The binder covered a surface of a bacterial RNA-binding S4 domain-containing protein made up of one helix, a short strand and neighboring loops, mostly near the N-terminus. Every structure and outcome below was computed, with no affinity measurements behind it.

Target sequence: MRDVEVVKVPVELYKILKFEGLVSSGAEAKAVIAEGQVKVNGEVEIQKRKKIIPNDIVEFGAEKLRIVLP

Starting nanobody (VHH) sequence: EVQLVESGGGLVQPGGSLRLSCAASGYSVSTNSVGWYRQAPGKGREFVAAIDRNGDTLYADSVKGRFTISRDNSKNTVYLQMNSLRAEDTAVYYCAATRTLLSPPEYWGQGTQVTVSS

Computed backbone of the complex, before any changes:
């Protein structure tokens, strides 16, 4: 698990995937979320625009990210 | 060495427009991320906008619909078009080198003053 400092919160879940480079596009980010491939705080999250706040943990594939403020 | 040089600041009336430029050297805007931040007197620096190598953008909620970030790869320059300016947009605007659209800056420019006053 790694900490990811973000300059703007809240931030939508699909943007985390897109801007951290875990997927190649916003459309791919939304697709993998809708398909149930992403967890937030240990639970599968299908809401593409789920608002992520500091200390939320996002999991996708081998990546496990804790979202933090600078 | 990375250098970011902002220009285009000035005095403008409320409702007016201004275009800021950030000329980069030692840092390619076509393969990296660049952001704009601003600092009003007595406040910390706040995120304004960013653009990444794919052309994807992120905006602070307070500027969405009024500001547009863009780049010209041939000039290695990033722009911030500011429309419908308000007094609360008064600040020193900084160009910043970032790893991603969401990441804190690694390098800063010197800043350019924008003053919105009637």
């Amino acid at each position: 698990m790694r900490d990811v400092e973000v300059v703007k919160v809240p931030v939508e879940l699909y943007k985390i995937l897109k801007f951290e480079g875990l997927v190649s596009s916003g459309a791919e980010a939304k697709a993998v979320i809708a398909e149930g491939q992403v967890k937030v705080n240990g639970e599968v999250e299908i809401q593409k625009r789920k608002k992520i706040i500091p200390n939320d943990i996002v999991e996708f594939g081998a990546e496990k990210l804790r979202i933090v403020l600078p | 060495e990375v250098q970011l040089v902002e220009s285009g600041g000035g005095l403008v009336q409320p409702g007016g427009s201004l275009r800021l430029s950030c000329a980069a050297s030692g840092y390619s805007v076509s393969t990296n991320s660049v952001g704009w931040y601003r600092q009003a007197p007595g406040k910390g620096r706040e995120f304004v906008a960013a653009i990444d190598r794919n052309g994807d953008t992120l905006y602070a909620d307070s500027v969405k619909g009024r500001f547009t970030i863009s780049r010209d790869n041939s000039k290695n320059t990033v722009y911030l078009q500011m429309n419908s300016l308000r007094a609360e947009d008064t600040a020193v605007y900084y160009c910043a080198a970032t790893r991603t659209l969401l990441s804190p800056p690694e390098y800063w420019g010197q800043g350019t003053q924008v003053t919105v006053s009637s």

Residues are numbered sequentially along each chain, not by an antibody scheme, and all mutations were in the binder. The starting design, which the model could not place reliably on the target, was the first running best.

## Round 1: S33T

Per the model, S33T probably left recognition of the target about the same. The methyl group added in CDR1 did not give the binder a settled position, so no contacts could be compared. The starting design was kept.

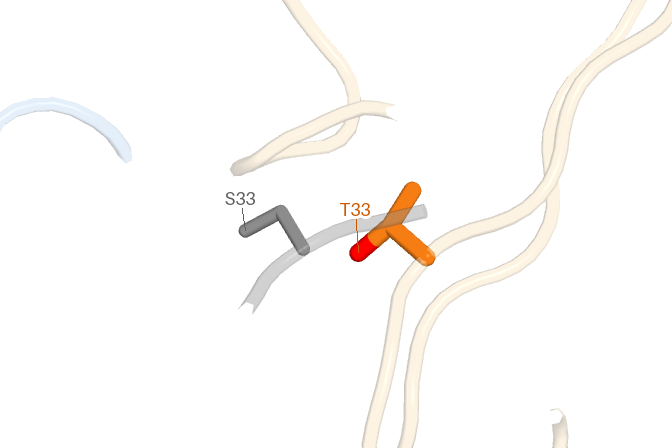
S33T is shown with no target residue near enough to draw; in all close-ups, old side chains are gray, new ones orange and target residues blue. Only one of the repeated predictions is pictured each time, with dashes for its possible hydrogen bonds; only those that persist from model to model count as bonds in the text.

## Round 2: T98A and L101P

The predicted effect of T98A with L101P, both in CDR3, was much stronger binding. A defined complex emerged, with Pro101 against the target's helical Phe19 and Ala98 making no persistent contact. Proline restricts the backbone and may have organized the loop, although neither mutation was tested alone. Both entered the running best.

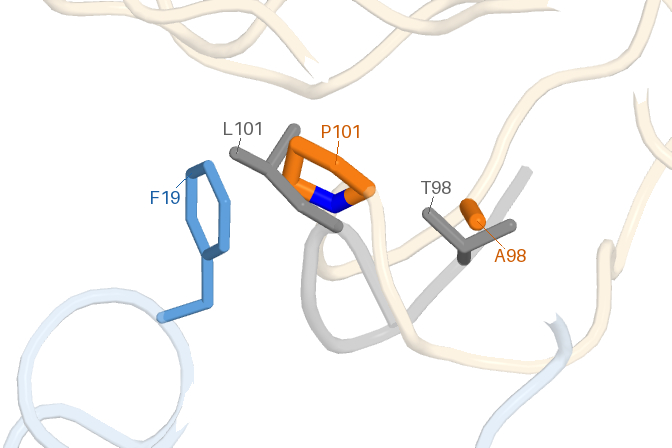
L101P and T98A are shown with target Phe19.

## Round 3: D56N and P101F

D56N with P101F amounted to a large downgrade in predicted binding. Asp56 in CDR2 had formed a salt bridge with target Lys18 and packed against Lys18 and Phe19, while Pro101 also lay against Phe19. The variant had no reliable placement, perhaps from losing the charge, the proline or both.

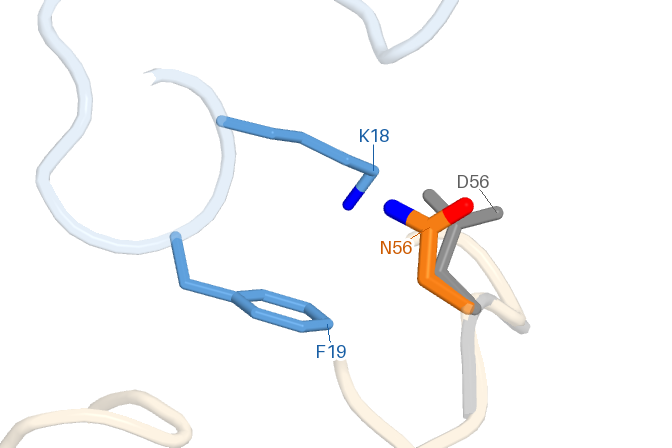
D56N is overlaid on the earlier design's pose, with target Lys18 and Phe19.

## Round 4: D56N and P101L

For D56N with P101L, the computed binding outlook was strongly negative. The same Lys18 salt bridge was forfeited, and restoring the original leucine beside target Phe19 worked no better than phenylalanine. The binder again lacked a settled position, and the two mutations could not be separated.

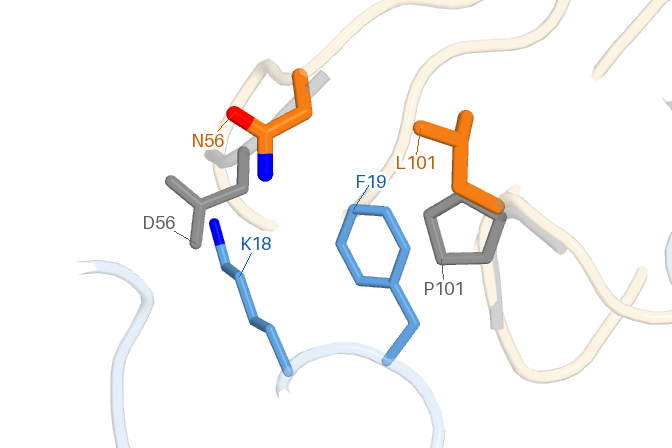
D56N and P101L are shown with target Lys18 and Phe19.

## Round 5: D52T and Y59R

According to the model, D52T with Y59R probably impaired recognition severely. In CDR2, Asp52 had packed against target Phe19, and Tyr59 had only grazed Lys8. No dependable complex remained. Removing an acid and adding a base may have been a poor match for this lysine-rich surface.

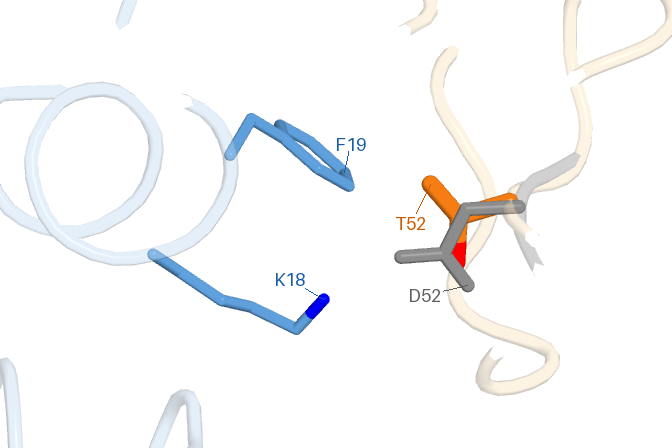
D52T is overlaid on the earlier design's pose, with target Lys18 and Phe19.

## Round 6: L58D and P104H

The expected effect of L58D with P104H was much weaker binding. Leu58 in CDR2 had rested against target Lys8 and Lys15, and Pro104 in CDR3 against Glu5, Val7 and Pro70. The model could no longer place the binder. Lysine's long hydrocarbon stem can favor a nonpolar neighbor over an acid, though P104H could equally have been responsible.

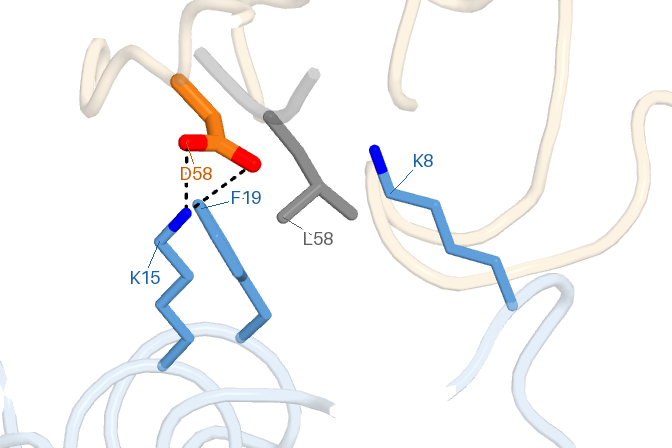
L58D is shown with target Lys8, Lys15 and Phe19.

## Round 7: L102Y

L102Y was a large downgrade in modelled binding. Leu102 in CDR3 had nestled among target Val6, Val11 and Phe19 and formed a backbone-to-backbone hydrogen bond with Val7. This single mutation left the binder without a defined position, suggesting that the hydrophobic site could not accommodate tyrosine's larger ring and polar hydroxyl.

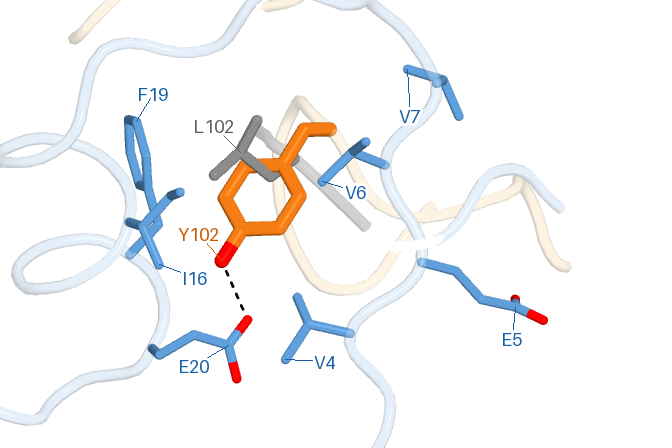
L102Y is shown with nearby target residues, including Val6, Val7, Ile16 and Phe19.

## Round 8: N54D

For N54D, the predicted binding outlook was positive. Asn54 in CDR2 had made no lasting contact, whereas Asp54 packed against target Lys18 and formed a salt bridge with it. The two side chains are nearly the same shape, so the new charge probably drove the gain.

Binder Thr57 also gained a backbone hydrogen bond to Lys15, and binder Lys64 no longer sat close to that like-charged residue, although Asp56 stopped packing on Lys18. N54D joined the running best.

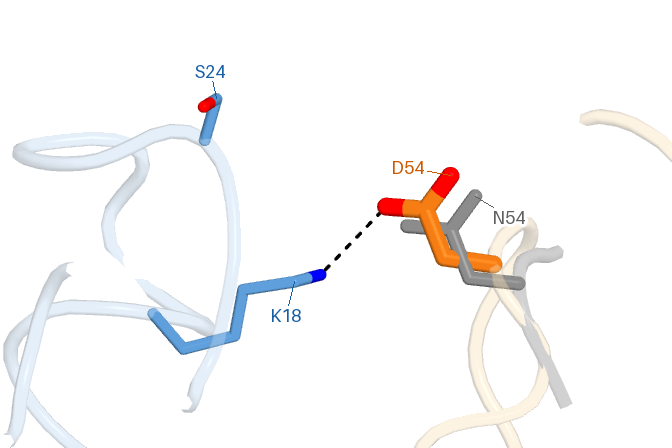
N54D is shown with target Lys18 and Ser24.

## Round 9: D52W

Per the model, D52W probably impaired recognition greatly. Asp52 had by now formed its own salt bridge with target Lys18 while touching Phe19, and Trp52 kept only the Phe19 contact. Binder Asp54 lost its packing on Lys18, and Asp56 and Leu58 lost theirs on Phe19. Beyond removing a charge, the bulky indole may have displaced its neighbors.

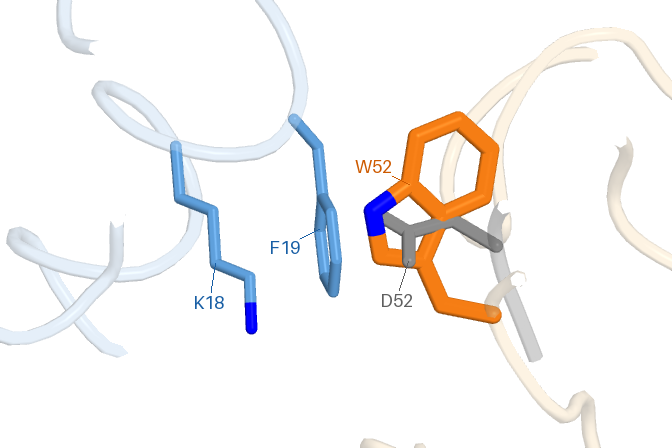
D52W is shown with target Lys18 and Phe19.

## Round 10: S33T and T100S

The predicted effect of S33T with T100S was stronger binding. Position 33 had no stable target contact before or after, and Ser100 in CDR3 lay against target Phe19 as Thr100 had. Binder Leu58 lost its packing on Phe19, and Pro104 its packing on Pro70. These contacts did not explain the gain, but both mutations entered the running best.

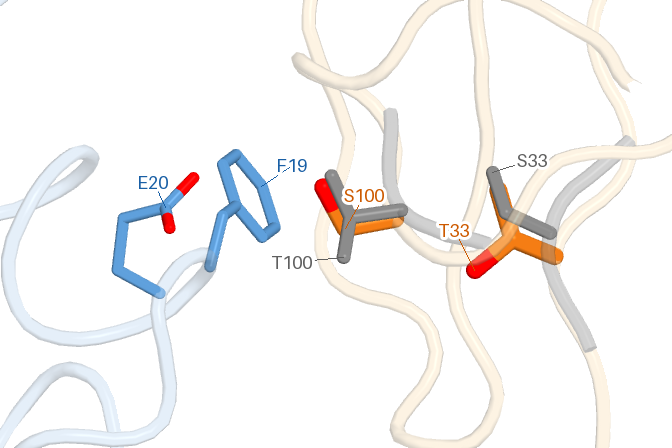
T100S and S33T are shown with target Phe19 and Glu20.

## Round 11: Y59G and S100G

Y59G with S100G registered as a downgrade in computed binding. Position 59 brushed target Lys8 as either residue, but Gly100 lost the Phe19 contact that serine had made. That loss, or the flexibility of two new glycines, could account for the decline.

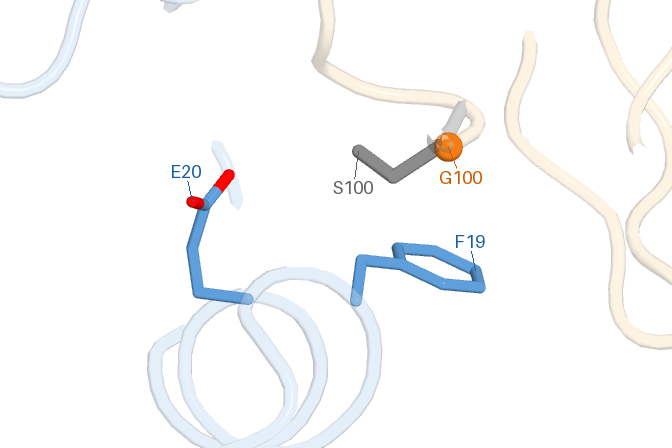
S100G is shown with target Phe19 and Glu20.

## Round 12: P101F and L102S

For P101F with L102S, the modelled binding outlook was strongly negative. Pro101 had lain against target Phe19, and Leu102 now contacted Ile16 as well as Val6, Val11 and Phe19. No reliable complex remained. Small, polar serine presumably could not fill the leucine's site, and the proline's backbone constraint was gone too.

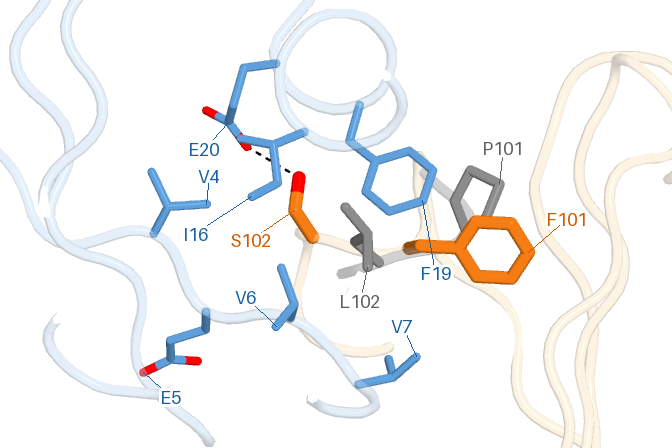
L102S and P101F are shown with nearby target residues, including Val6, Val7, Ile16 and Phe19.

## Round 13: P101Y and L102V

According to the model, P101Y with L102V probably impaired recognition severely. The binder lost its defined position despite offering an aromatic ring near target Phe19 and a nonpolar residue at 102. Valine is shorter than leucine and may not have reached Val11 and Ile16, but losing Pro101 might have sufficed.

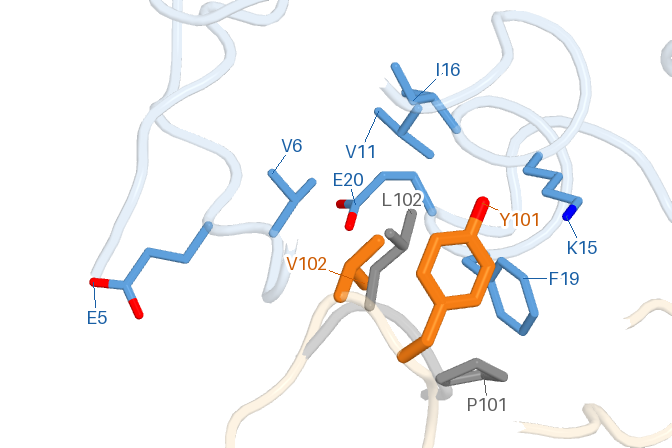
L102V and P101Y are shown with nearby target residues, including Val6, Val11, Ile16 and Phe19.

## Round 14: P104V and P105G

The expected effect of P104V with P105G was weaker binding. Pro104 had packed against target Glu5 and Val7, whereas Val104 only skimmed Val7; position 105 had no sustained contact either way. Binder Tyr59 gained a backbone hydrogen bond to Lys8, but framework Tyr37 lost its packing on Val7. Removing two prolines may have loosened this end of CDR3.

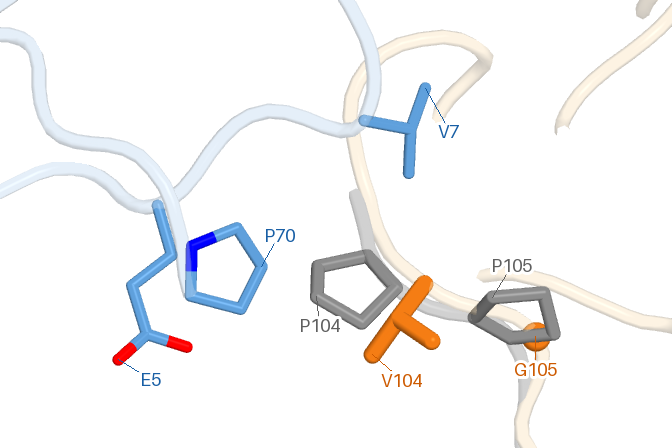
P104V and P105G are shown with target Glu5, Val7 and Pro70.

## Round 15: P101G and S103V

P101G with S103V amounted to a large downgrade in predicted binding. Ser103 had only lightly touched target Glu5 and Val7, while Pro101 had packed on Phe19. The variant could not be placed reliably. Trading the most constrained residue for the most flexible was a plausible cause, though valine's share remained unknown.

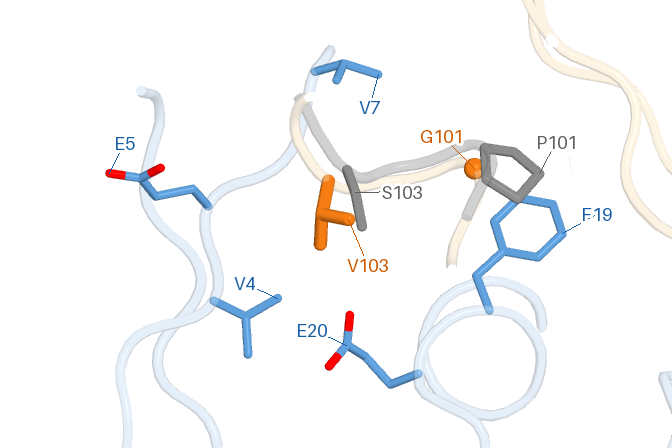
S103V and P101G are shown with nearby target residues, including Glu5, Val7 and Phe19.

## Round 16: S100L and L102V

For S100L with L102V, the computed binding outlook was strongly negative. Both original residues had contacted target Phe19, and the complex became undefined even with Pro101 retained. Leucine may have crowded position 100, or valine may have underfilled the hydrophobic site at 102.

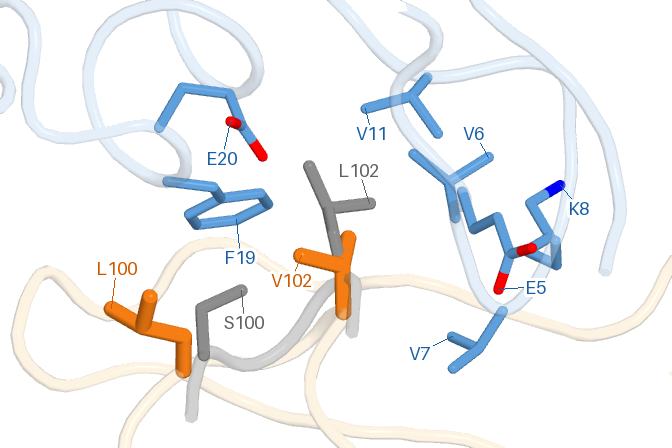
L102V and S100L are shown with nearby target residues, including Val6, Val7, Val11 and Phe19.

## Round 17: D54N and P101L

Per the model, D54N with P101L probably impaired recognition greatly. These reversions removed a salt bridge to target Lys18 and the proline against Phe19, leaving no settled complex. Asn54 had been compatible with a defined complex earlier, so the proline was the likelier cause of so large a loss.

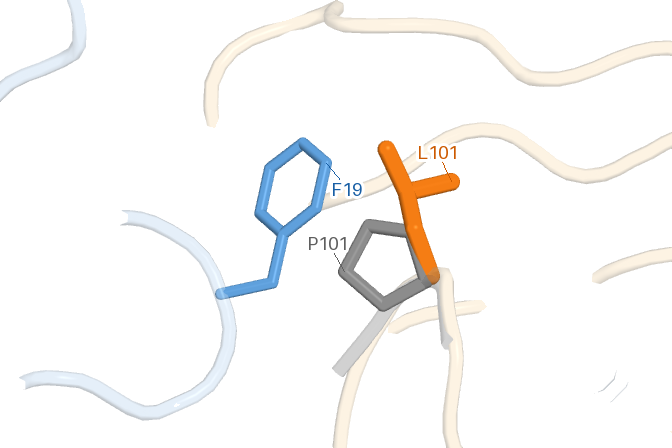
P101L is shown with target Phe19.

## Final design and target preferences

The best design overall came from round 10 and carried S33T, N54D, T98A, T100S and L101P. Its interface was modelled with confidence, and its predicted binding was far better than that of the starting design.

Final sequence: EVQLVESGGGLVQPGGSLRLSCAASGYSVSTNTVGWYRQAPGKGREFVAAIDRDGDTLYADSVKGRFTISRDNSKNTVYLQMNSLRAEDTAVYYCAAARSPLSPPEYWGQGTQVTVSS

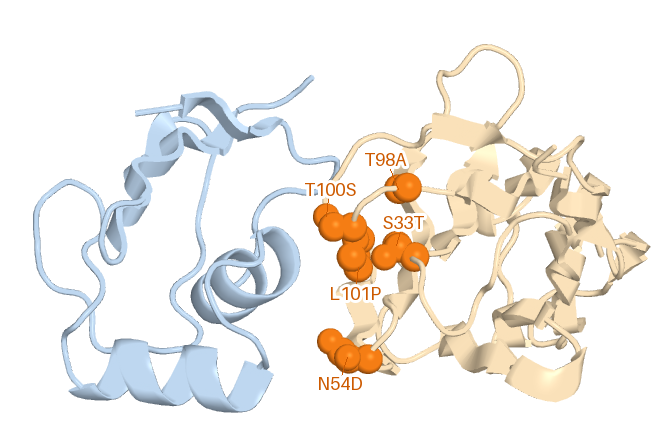
The whole final complex is shown with the target in pale blue, the binder in pale orange and the side chains that differ from the start as orange spheres.

The predictions favored a compact hydrophobic grip from CDR3. Binder Leu102 sat among target Val6, Val11, Ile16 and Phe19, with its backbone hydrogen-bonded to Val7. A small serine at 100 and a proline at 101 lay against Phe19, and Pro104 covered Glu5 and Val7.

They also favored short acidic side chains at binder positions 52, 54 and 56, all paired with target Lys18. Binder Thr57 added a backbone hydrogen bond to Lys15, Leu58 packed on Lys8, and the framework contributed Tyr37 against Val7, Phe47 against Val7 and Lys8, and an Asp61 salt bridge to Lys8.

The clearest changes to avoid were bulky aromatics at 52 and 102, each of which lowered predicted binding sharply on its own. Variants that removed a CDR2 aspartate, replaced Pro101 or Pro104, shortened Leu102 or introduced glycines also fared worse, although that evidence came mostly from paired mutations.